A histidine lies just ahead of a short β-strand, between two helical stretches, at the binding site of this target, a response regulatory domain-containing protein from Roseobacteraceae. The binder was a 90-residue miniprotein. Both the complexes and the binding outcomes described here were computed, not measured.

Target sequence: MKCLIVDTQADRLDDSMIGFLDAGLQVMGTSSLQVAQAYVRRSEIDVLVFDQSLRSSPQIQLVRAAEVRNTGLITLVISSDVAREADILTQAYPSVHCILGEDVDPRLVAKLALASLAEKTETAHSKRTLTQRQVHPMSAPVFHSARAEVRAA

Starting binder sequence: NLEQRLLFKAIGADGKLEEISKETVTSDQVDELEEKLKERLESAVDQGAPQIVFVLETGIAFVIRNRKAVDLFLKLLRITLEFLDEEAAQ

Folding the sequences together gives this model.
Amino acid sequence: MKCLIVDTQADRLDDSMIGFLDAGLQVMGTSSLQVAQAYVRRSEIDVLVFDQSLRSSPQIQLVRAAEVRNTGLITLVISSDVAREADILTQAYPSVHCILGEDVDPRLVAKLALASLAEKTETAHSKRTLTQRQVHPMSAPVFHSARAEVRAA
Amino acid sequence: NLEQRLLFKAIGADGKLEEISKETVTSDQVDELEEKLKERLESAVDQGAPQIVFVLETGIAFVIRNRKAVDLFLKLLRITLEFLDEEAAQ
Repeated sequence: MKCLIVDTQADRLDDSMIGFLDAGLQVMGTSSLQVAQAYVRRSEIDVLVFDQSLRSSPQIQLVRAAEVRNTGLITLVISSDVAREADILTQAYPSVHCILGEDVDPRLVAKLALASLAEKTETAHSKRTLTQRQVHPMSAPVFHSARAEVRAA
Repeated sequence: NLEQRLLFKAIGADGKLEEISKETVTSDQVDELEEKLKERLESAVDQGAPQIVFVLETGIAFVIRNRKAVDLFLKLLRITLEFLDEEAAQ
């Protein structure tokens, strides 16, 4: 599992690298979009963290290139105004899972990335298993009684 | 355990986040919200919203693009609330 962090704020980049390493994640960090672009051209990454303050066409190209190489890419965006940018970012990038304010603790960012990776791995495994089972039609699934109650509400 | 406000927002046809509802939650209550969250996701999809954005007032947004992602969201929300509780205790 490979993570890429692109962040122009030097102290935050350093803290994020430490947080990802402490979480046991393989991580590459850079403040250079050119370095990040070269990395994505050579490597499939599983997590991208980027600082939206880099609002440039090369940043858009970076994210899209990473998405093309990995349709399961997990992107976390650091933004100066989460509420204002959430509608733009969530529509622009299908990979965006979280948008986080500039004050966010990088350790939390690492925990969210790790949990998202773990869920992606579990989902991919379950899809292969369910696909094999669905070749043999199964009995009706177990119903969730709580969903029936939801309809009555 | 800290109480946090969780805002449910949907992206409408005009591309703007519109608040549907809000909840007060603690880290202990996340699983209790599962049915309520699934209902709201289904309702927003029925009204044409392609995705739901959950916003904590602390400035963290989570993006849910389909009903299958609800379990991931609940995990991320729990992690976040527990993290904030731990920071406040320090």

In the starting model, the binder's fourth strand paired with the target's backbone at H97, I99 and G101. On one side, the binder's sheet met the target helix carrying D87, T90 and Q91, and binder R65 hydrogen bonded to the backbone at that helix's end. On the other, the binder's second helix lay along target residues D105 to E119.

## Design 1: positions 72 and 76

With L72→V and L76→V in the second helix, predicted affinity was far lower than for the starting design. Binder V72 still touched target E119, and V76 still touched target L112. Valine is shorter than leucine and less suited to a helix, so looser packing is plausible, although no lost contact accounted for the drop.

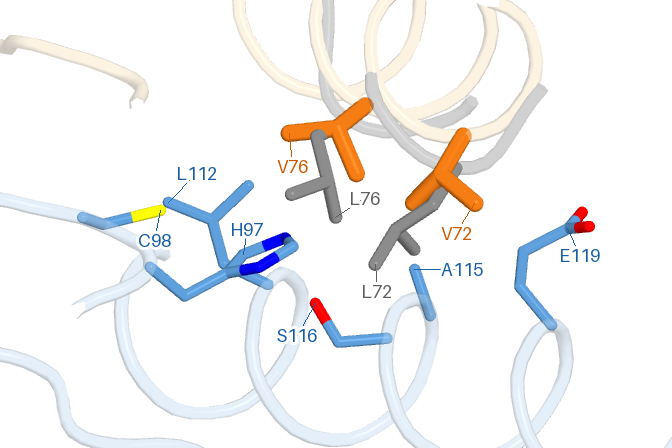
L72→V and L76→V near target L112 and E119, with old side chains gray, new ones orange and target residues blue. Throughout, dashed lines are the polar contacts of just the one model drawn; the text goes by what most predictions agree on, which may be fewer bonds.

## Design 2: positions 17 and 75

The mutations L17→T and K75→R were favored by the calculation, and this became the best design so far. Threonine kept leucine's contact with target D87 and added a hydrogen bond, as suits a hydroxyl beside a carboxylate. Binder R75 only grazed target A115, lacking the lysine's salt bridge to target E119. Elsewhere, binder K9 gained a salt bridge to D87, while binder I11 and V53 met target T90 and binder Q51 lost its hydrogen bond there. Better polar pairing around D87 may explain the gain.

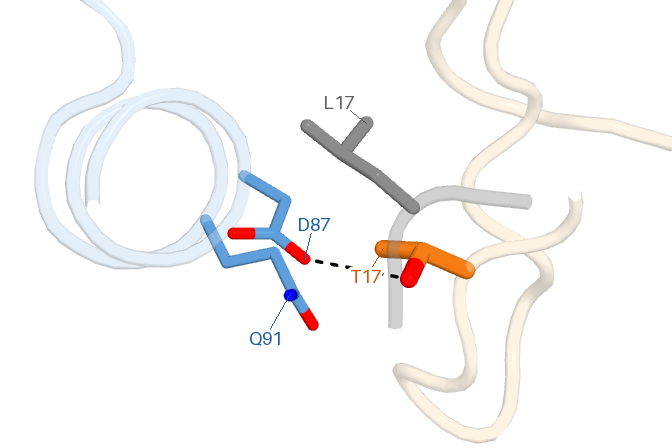
L17→T beside target D87 and Q91, with the old binder laid onto the new pose.

## Design 3: positions 59 and 83

Combining G59→W with F83→L made the modelled interaction much weaker. Binder position 59, in the fourth strand, kept its backbone bond to target G101, but tryptophan added no packing. In the second helix, F83 had touched target D105, R107, L108 and K111, whereas leucine reached only L108. Losing that broad ring contact probably hurt, and a salt bridge from binder R75 to target E119 did not compensate.

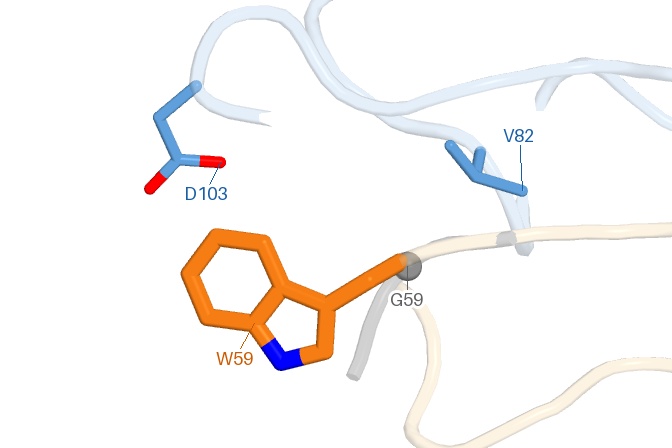
G59→W near target V82 and D103.

## Design 4: positions 11 and 75

The design carrying I11→L and R75→W was predicted to bind more weakly. In the binder's first strand, I11 had rested against target D87, T90 and Q91; leucine retained only Q91. Binder W75 lay against target A115 and reached H144 and R147 near the target's C-terminus. These additions may have been worth less than isoleucine's fit against the helix.

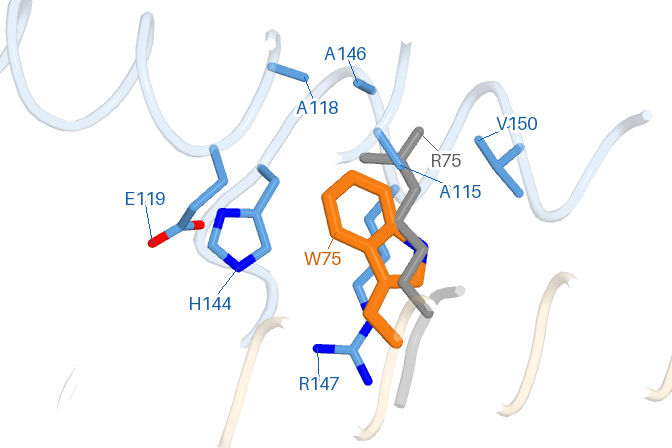
R75→W among target A115, E119, H144 and R147.

## Design 5: positions 11 and 66

Predicted affinity decreased with I11→S and N66→E. Serine hydrogen bonded to target Q91 but gave up isoleucine's packing across D87, T90 and Q91. Binder loop position 66 had no lasting target contact before or after, while binder K68 came near the like-charged target K127. The result again suggested that nonpolar coverage at position 11 mattered.

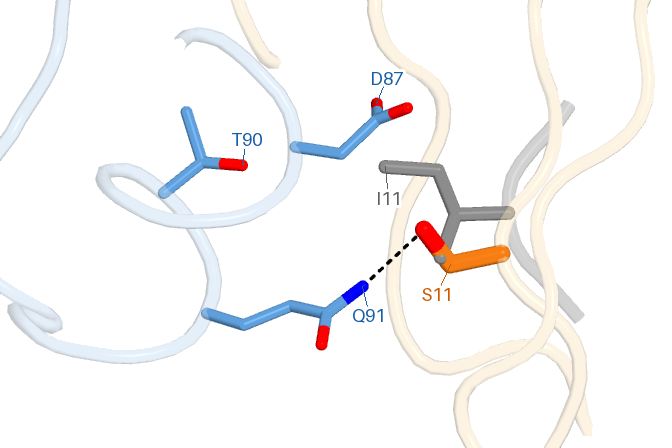
I11→S facing target D87, T90 and Q91.

## Design 6: positions 59 and 66

G59→L together with N66→Y was strongly disfavored by the calculation. No reliable pose emerged, so the new contacts could not be read. Binder G59 had bonded to the backbone of target G101, and a bulky hydrophobic replacement may have disturbed that pairing, but the tyrosine's part could not be separated.

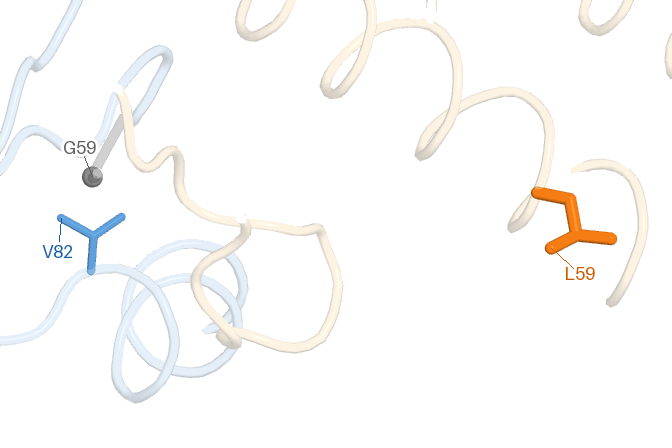
G59→L near target V82, with the variant laid onto the earlier design's pose.

## Design 7: positions 10 and 54

After A10→E and F54→L, in the binder's first and third strands, predicted affinity was higher, and both mutations were carried forward. Neither position steadily touched the target before or after. Binder I60 gained contact with target V104, and binder K68 approached target K127, an unfavorable charge pairing. Both changes had also appeared in design 5, so the contacts did not explain the improvement.

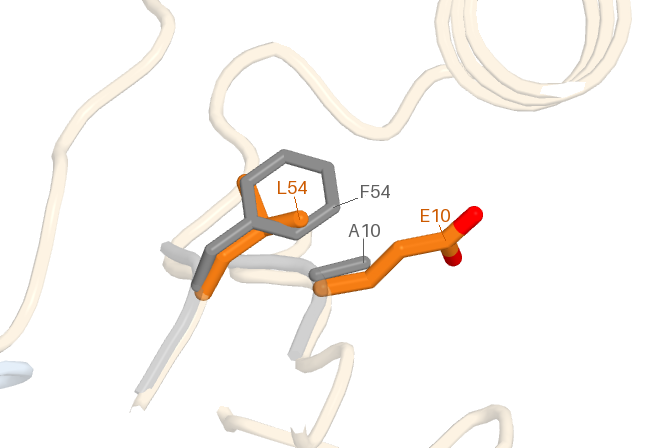
A10→E and F54→L, with no target residue close enough to be drawn.

## Design 8: positions 39 and 51

Introducing E39→D and Q51→V made the modelled interaction stronger, giving a new best design so far. Position 39, in the binder's first helix, made no steady target contact. In the third strand, Q51 had only brushed target T90 and Q91, and valine held no contact. The pose shifted, however: binder I52 settled against target A86, D87 and T90 as binder V53 left T90. Valine's preference for strands may have encouraged this seating, although neither mutation was tested alone.

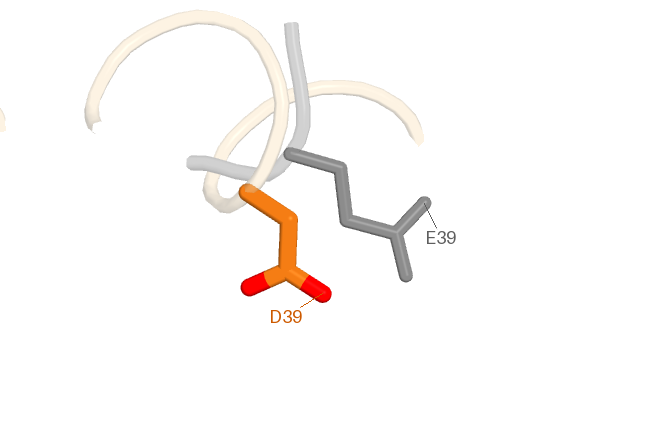
E39→D, with no target residue near enough to be shown.

## Design 9: positions 83 and 87

With F83→W and E87→R, the binder was predicted to bind far more weakly. Tryptophan touched the same target residues as phenylalanine: D105, R107, L108 and K111. Arginine removed binder E87's like-charge approach to D105 but found no partner, and its positive charge may have been unwelcome near R107. Across the interface, binder I52 lost its hold on target A86, D87 and T90, undoing the seating of design 8.

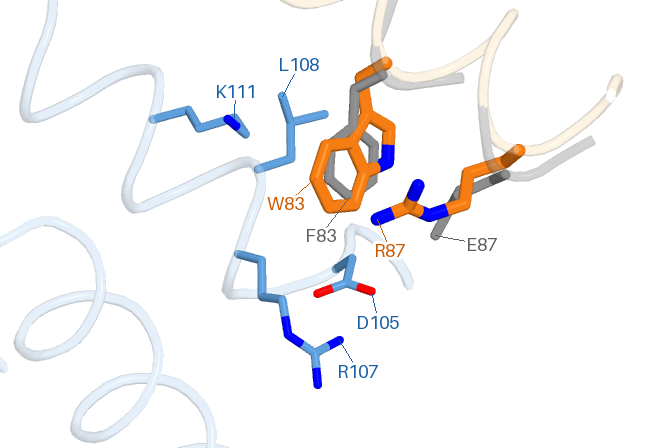
F83→W and E87→R beside target D105, R107, L108 and K111.

## Design 10: positions 54 and 76

L54→F and L76→K left predicted affinity about the same, and neither was kept. Binder L54 by now touched target A83, and phenylalanine extended this to V82 and A86, while binder K9 lost its salt bridge to target D87. Binder K76 preserved leucine's contact with target L112, presumably through its long aliphatic stem. Gains and losses may have cancelled.

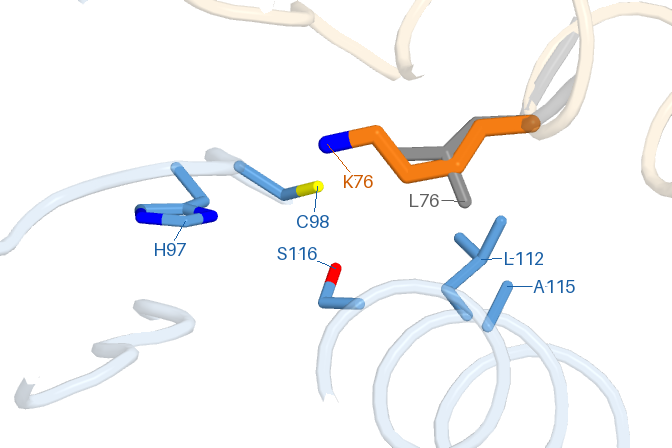
L76→K near target C98, L112 and S116.

## Design 11: positions 63 and 87

The calculation disfavored the pairing of V63→L with E87→N. Binder L63 kept valine's backbone bond to target H97 and its contacts with T90 and H97, adding A86, V96 and I99. Binder N87 hydrogen bonded to target R107. Yet binder A61 lost its packing against target I99, as did binder F62 against L112 and binder I52 against D87. The larger leucine may have displaced its neighbours along the paired strand.

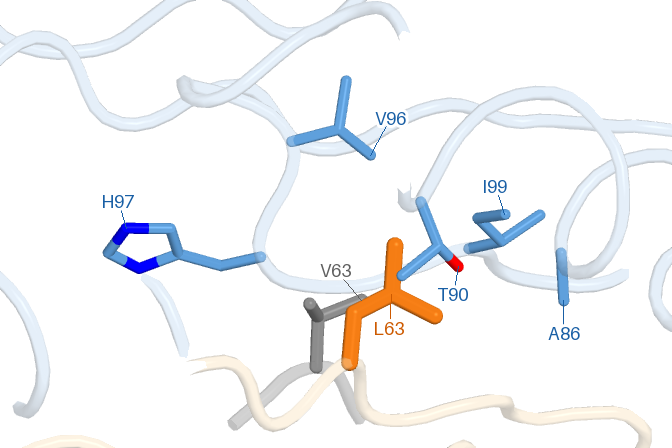
V63→L among target A86, T90, V96, H97 and I99.

## Design 12: positions 37 and 59

Predicted affinity was essentially unchanged by L37→Y and G59→E, so the best design so far stood. Binder position 37, in the first helix, stayed clear of the target. Binder E59 kept the backbone bond to target G101, lay against target V82 and hydrogen bonded to its backbone. Glycine was therefore not essential, and a flexible polar side chain seemed easier to accommodate than tryptophan or leucine.

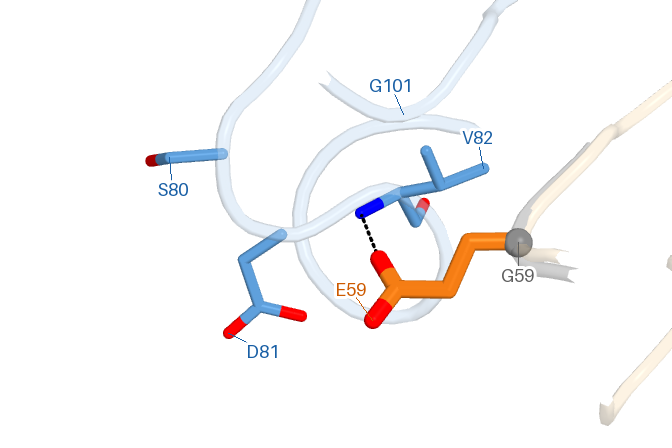
G59→E near target S80, D81, V82 and G101.

## Design 13: positions 76 and 80

The mutations L76→Y and T80→Y lowered predicted affinity sharply. Binder Y76 added target C98 and A115 to the existing L112 contact and hydrogen bonded to S116. Binder Y80 rested on target L108, which threonine had scarcely reached. Meanwhile, binder I52 came away from target A86, D87 and T90. The large rings may have wedged the binder out of its earlier position.

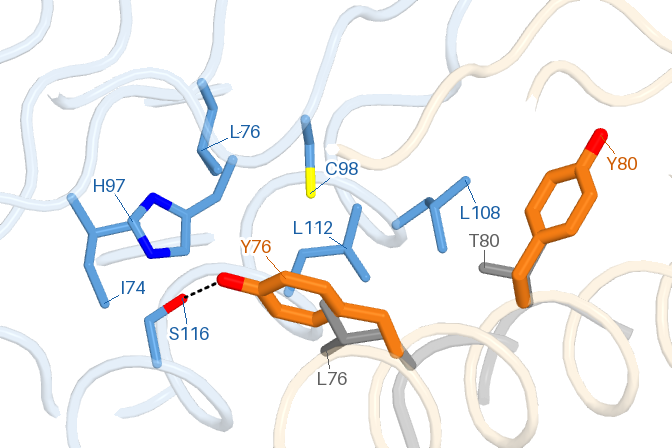
L76→Y and T80→Y near target C98, L108, L112 and S116.

## Design 14: positions 11 and 87

For I11→M with E87→I, the modelled interaction was much weaker. Methionine touched target D87 and T90, where isoleucine had touched T90 and Q91. Binder I87 only skimmed target D105 and R107, and binder I52 again lost its contacts. Relieving the apparent repulsion between binder E87 and target D105 had once more brought no net benefit, perhaps because glutamate also complemented nearby R107, its salt-bridge partner in the starting model.

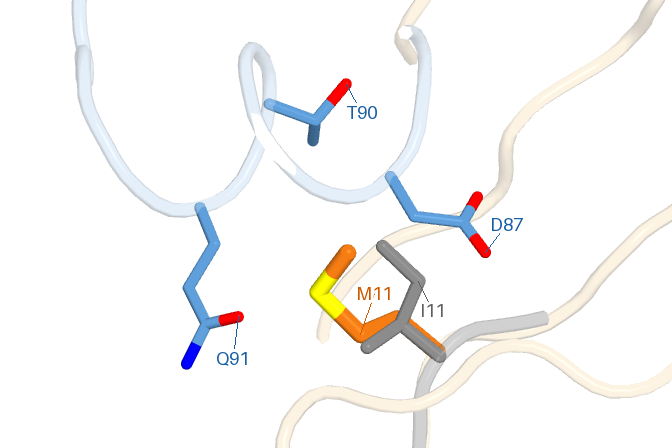
I11→M facing target D87, T90 and Q91.

## Design 15: positions 17 and 59

A design with T17→L and G59→E was predicted to bind about as tightly as the best design so far, and was not adopted. Binder E59 repeated its interactions with target V82 and G101. Leucine, like threonine, touched target D87, although binder K9 lost its salt bridge there and binder I52 left target T90. Threonine thus appeared dispensable, at least alongside E59.

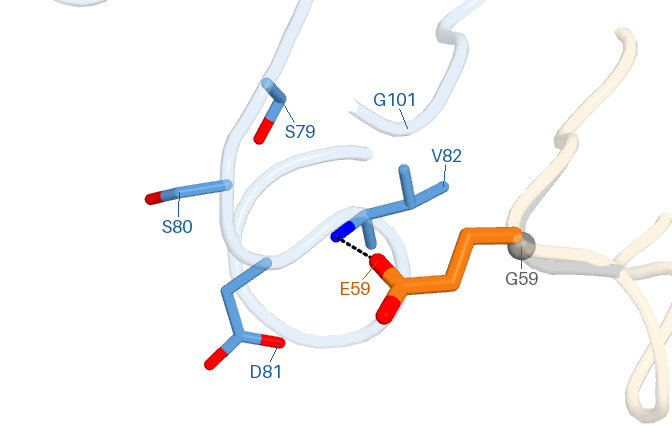
G59→E beside target S79, S80, D81, V82 and G101.

## Design 16: positions 60 and 72

I60→M and L72→N made no appreciable difference to predicted affinity and were not retained. Binder M60 kept contact with target L100 and exchanged V104 for L108, remaining among hydrophobic side chains. Binder N72 still met target E119 but no longer S116, and binder F62 lost target L112. A polar residue appeared acceptable at position 72, consistent with its polar surroundings.

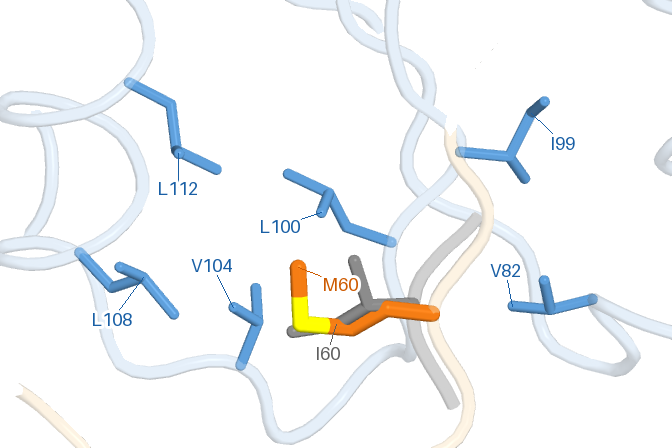
I60→M among target L100, V104, L108 and L112.

## The resulting binder

Design 8 was the best overall, carrying A10→E, L17→T, E39→D, Q51→V, F54→L and K75→R. Its predicted affinity was far higher than that of the starting design, and its interface was modelled with confidence.

Final binder sequence: NLEQRLLFKEIGADGKTEEISKETVTSDQVDELEEKLKDRLESAVDQGAPVIVLVLETGIAFVIRNRKAVDLFLRLLRITLEFLDEEAAQ

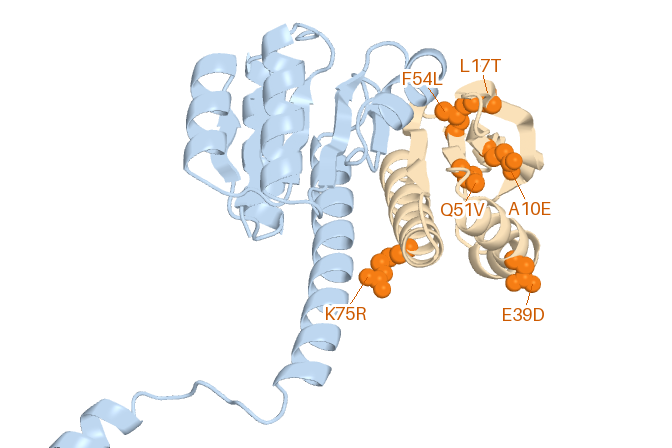
The final complex, with the target pale blue, the binder pale orange and side chains that differ from the start as orange spheres.

Because mutations came in pairs, preferences at single positions remained inferences. The predictions favored a binder strand pairing through positions 59, 61 and 63 with target G101, I99 and H97. Hydrophobic side chains at binder positions 60 and 62 covered target L100, V104, C98 and L112, with compact valine at 63 and R65 bonding to the backbone from target T90 to V96. Against the target's D87 helix, the calculation favored isoleucine at binder positions 11 and 52, with K9 supplying a complementary charge.

Along the binder's second helix, the predictions favored phenylalanine at 83 against target L108 and its charged neighbours, glutamate at 87, and a long, nonaromatic side chain at 76 against target L112. Binder R75 paired with target E119 in the final model. The changes to avoid, as predicted, were bulky hydrophobic residues at 59, paired valines at 72 and 76, paired tyrosines at 76 and 80, and added contacts that came at the expense of the existing fit.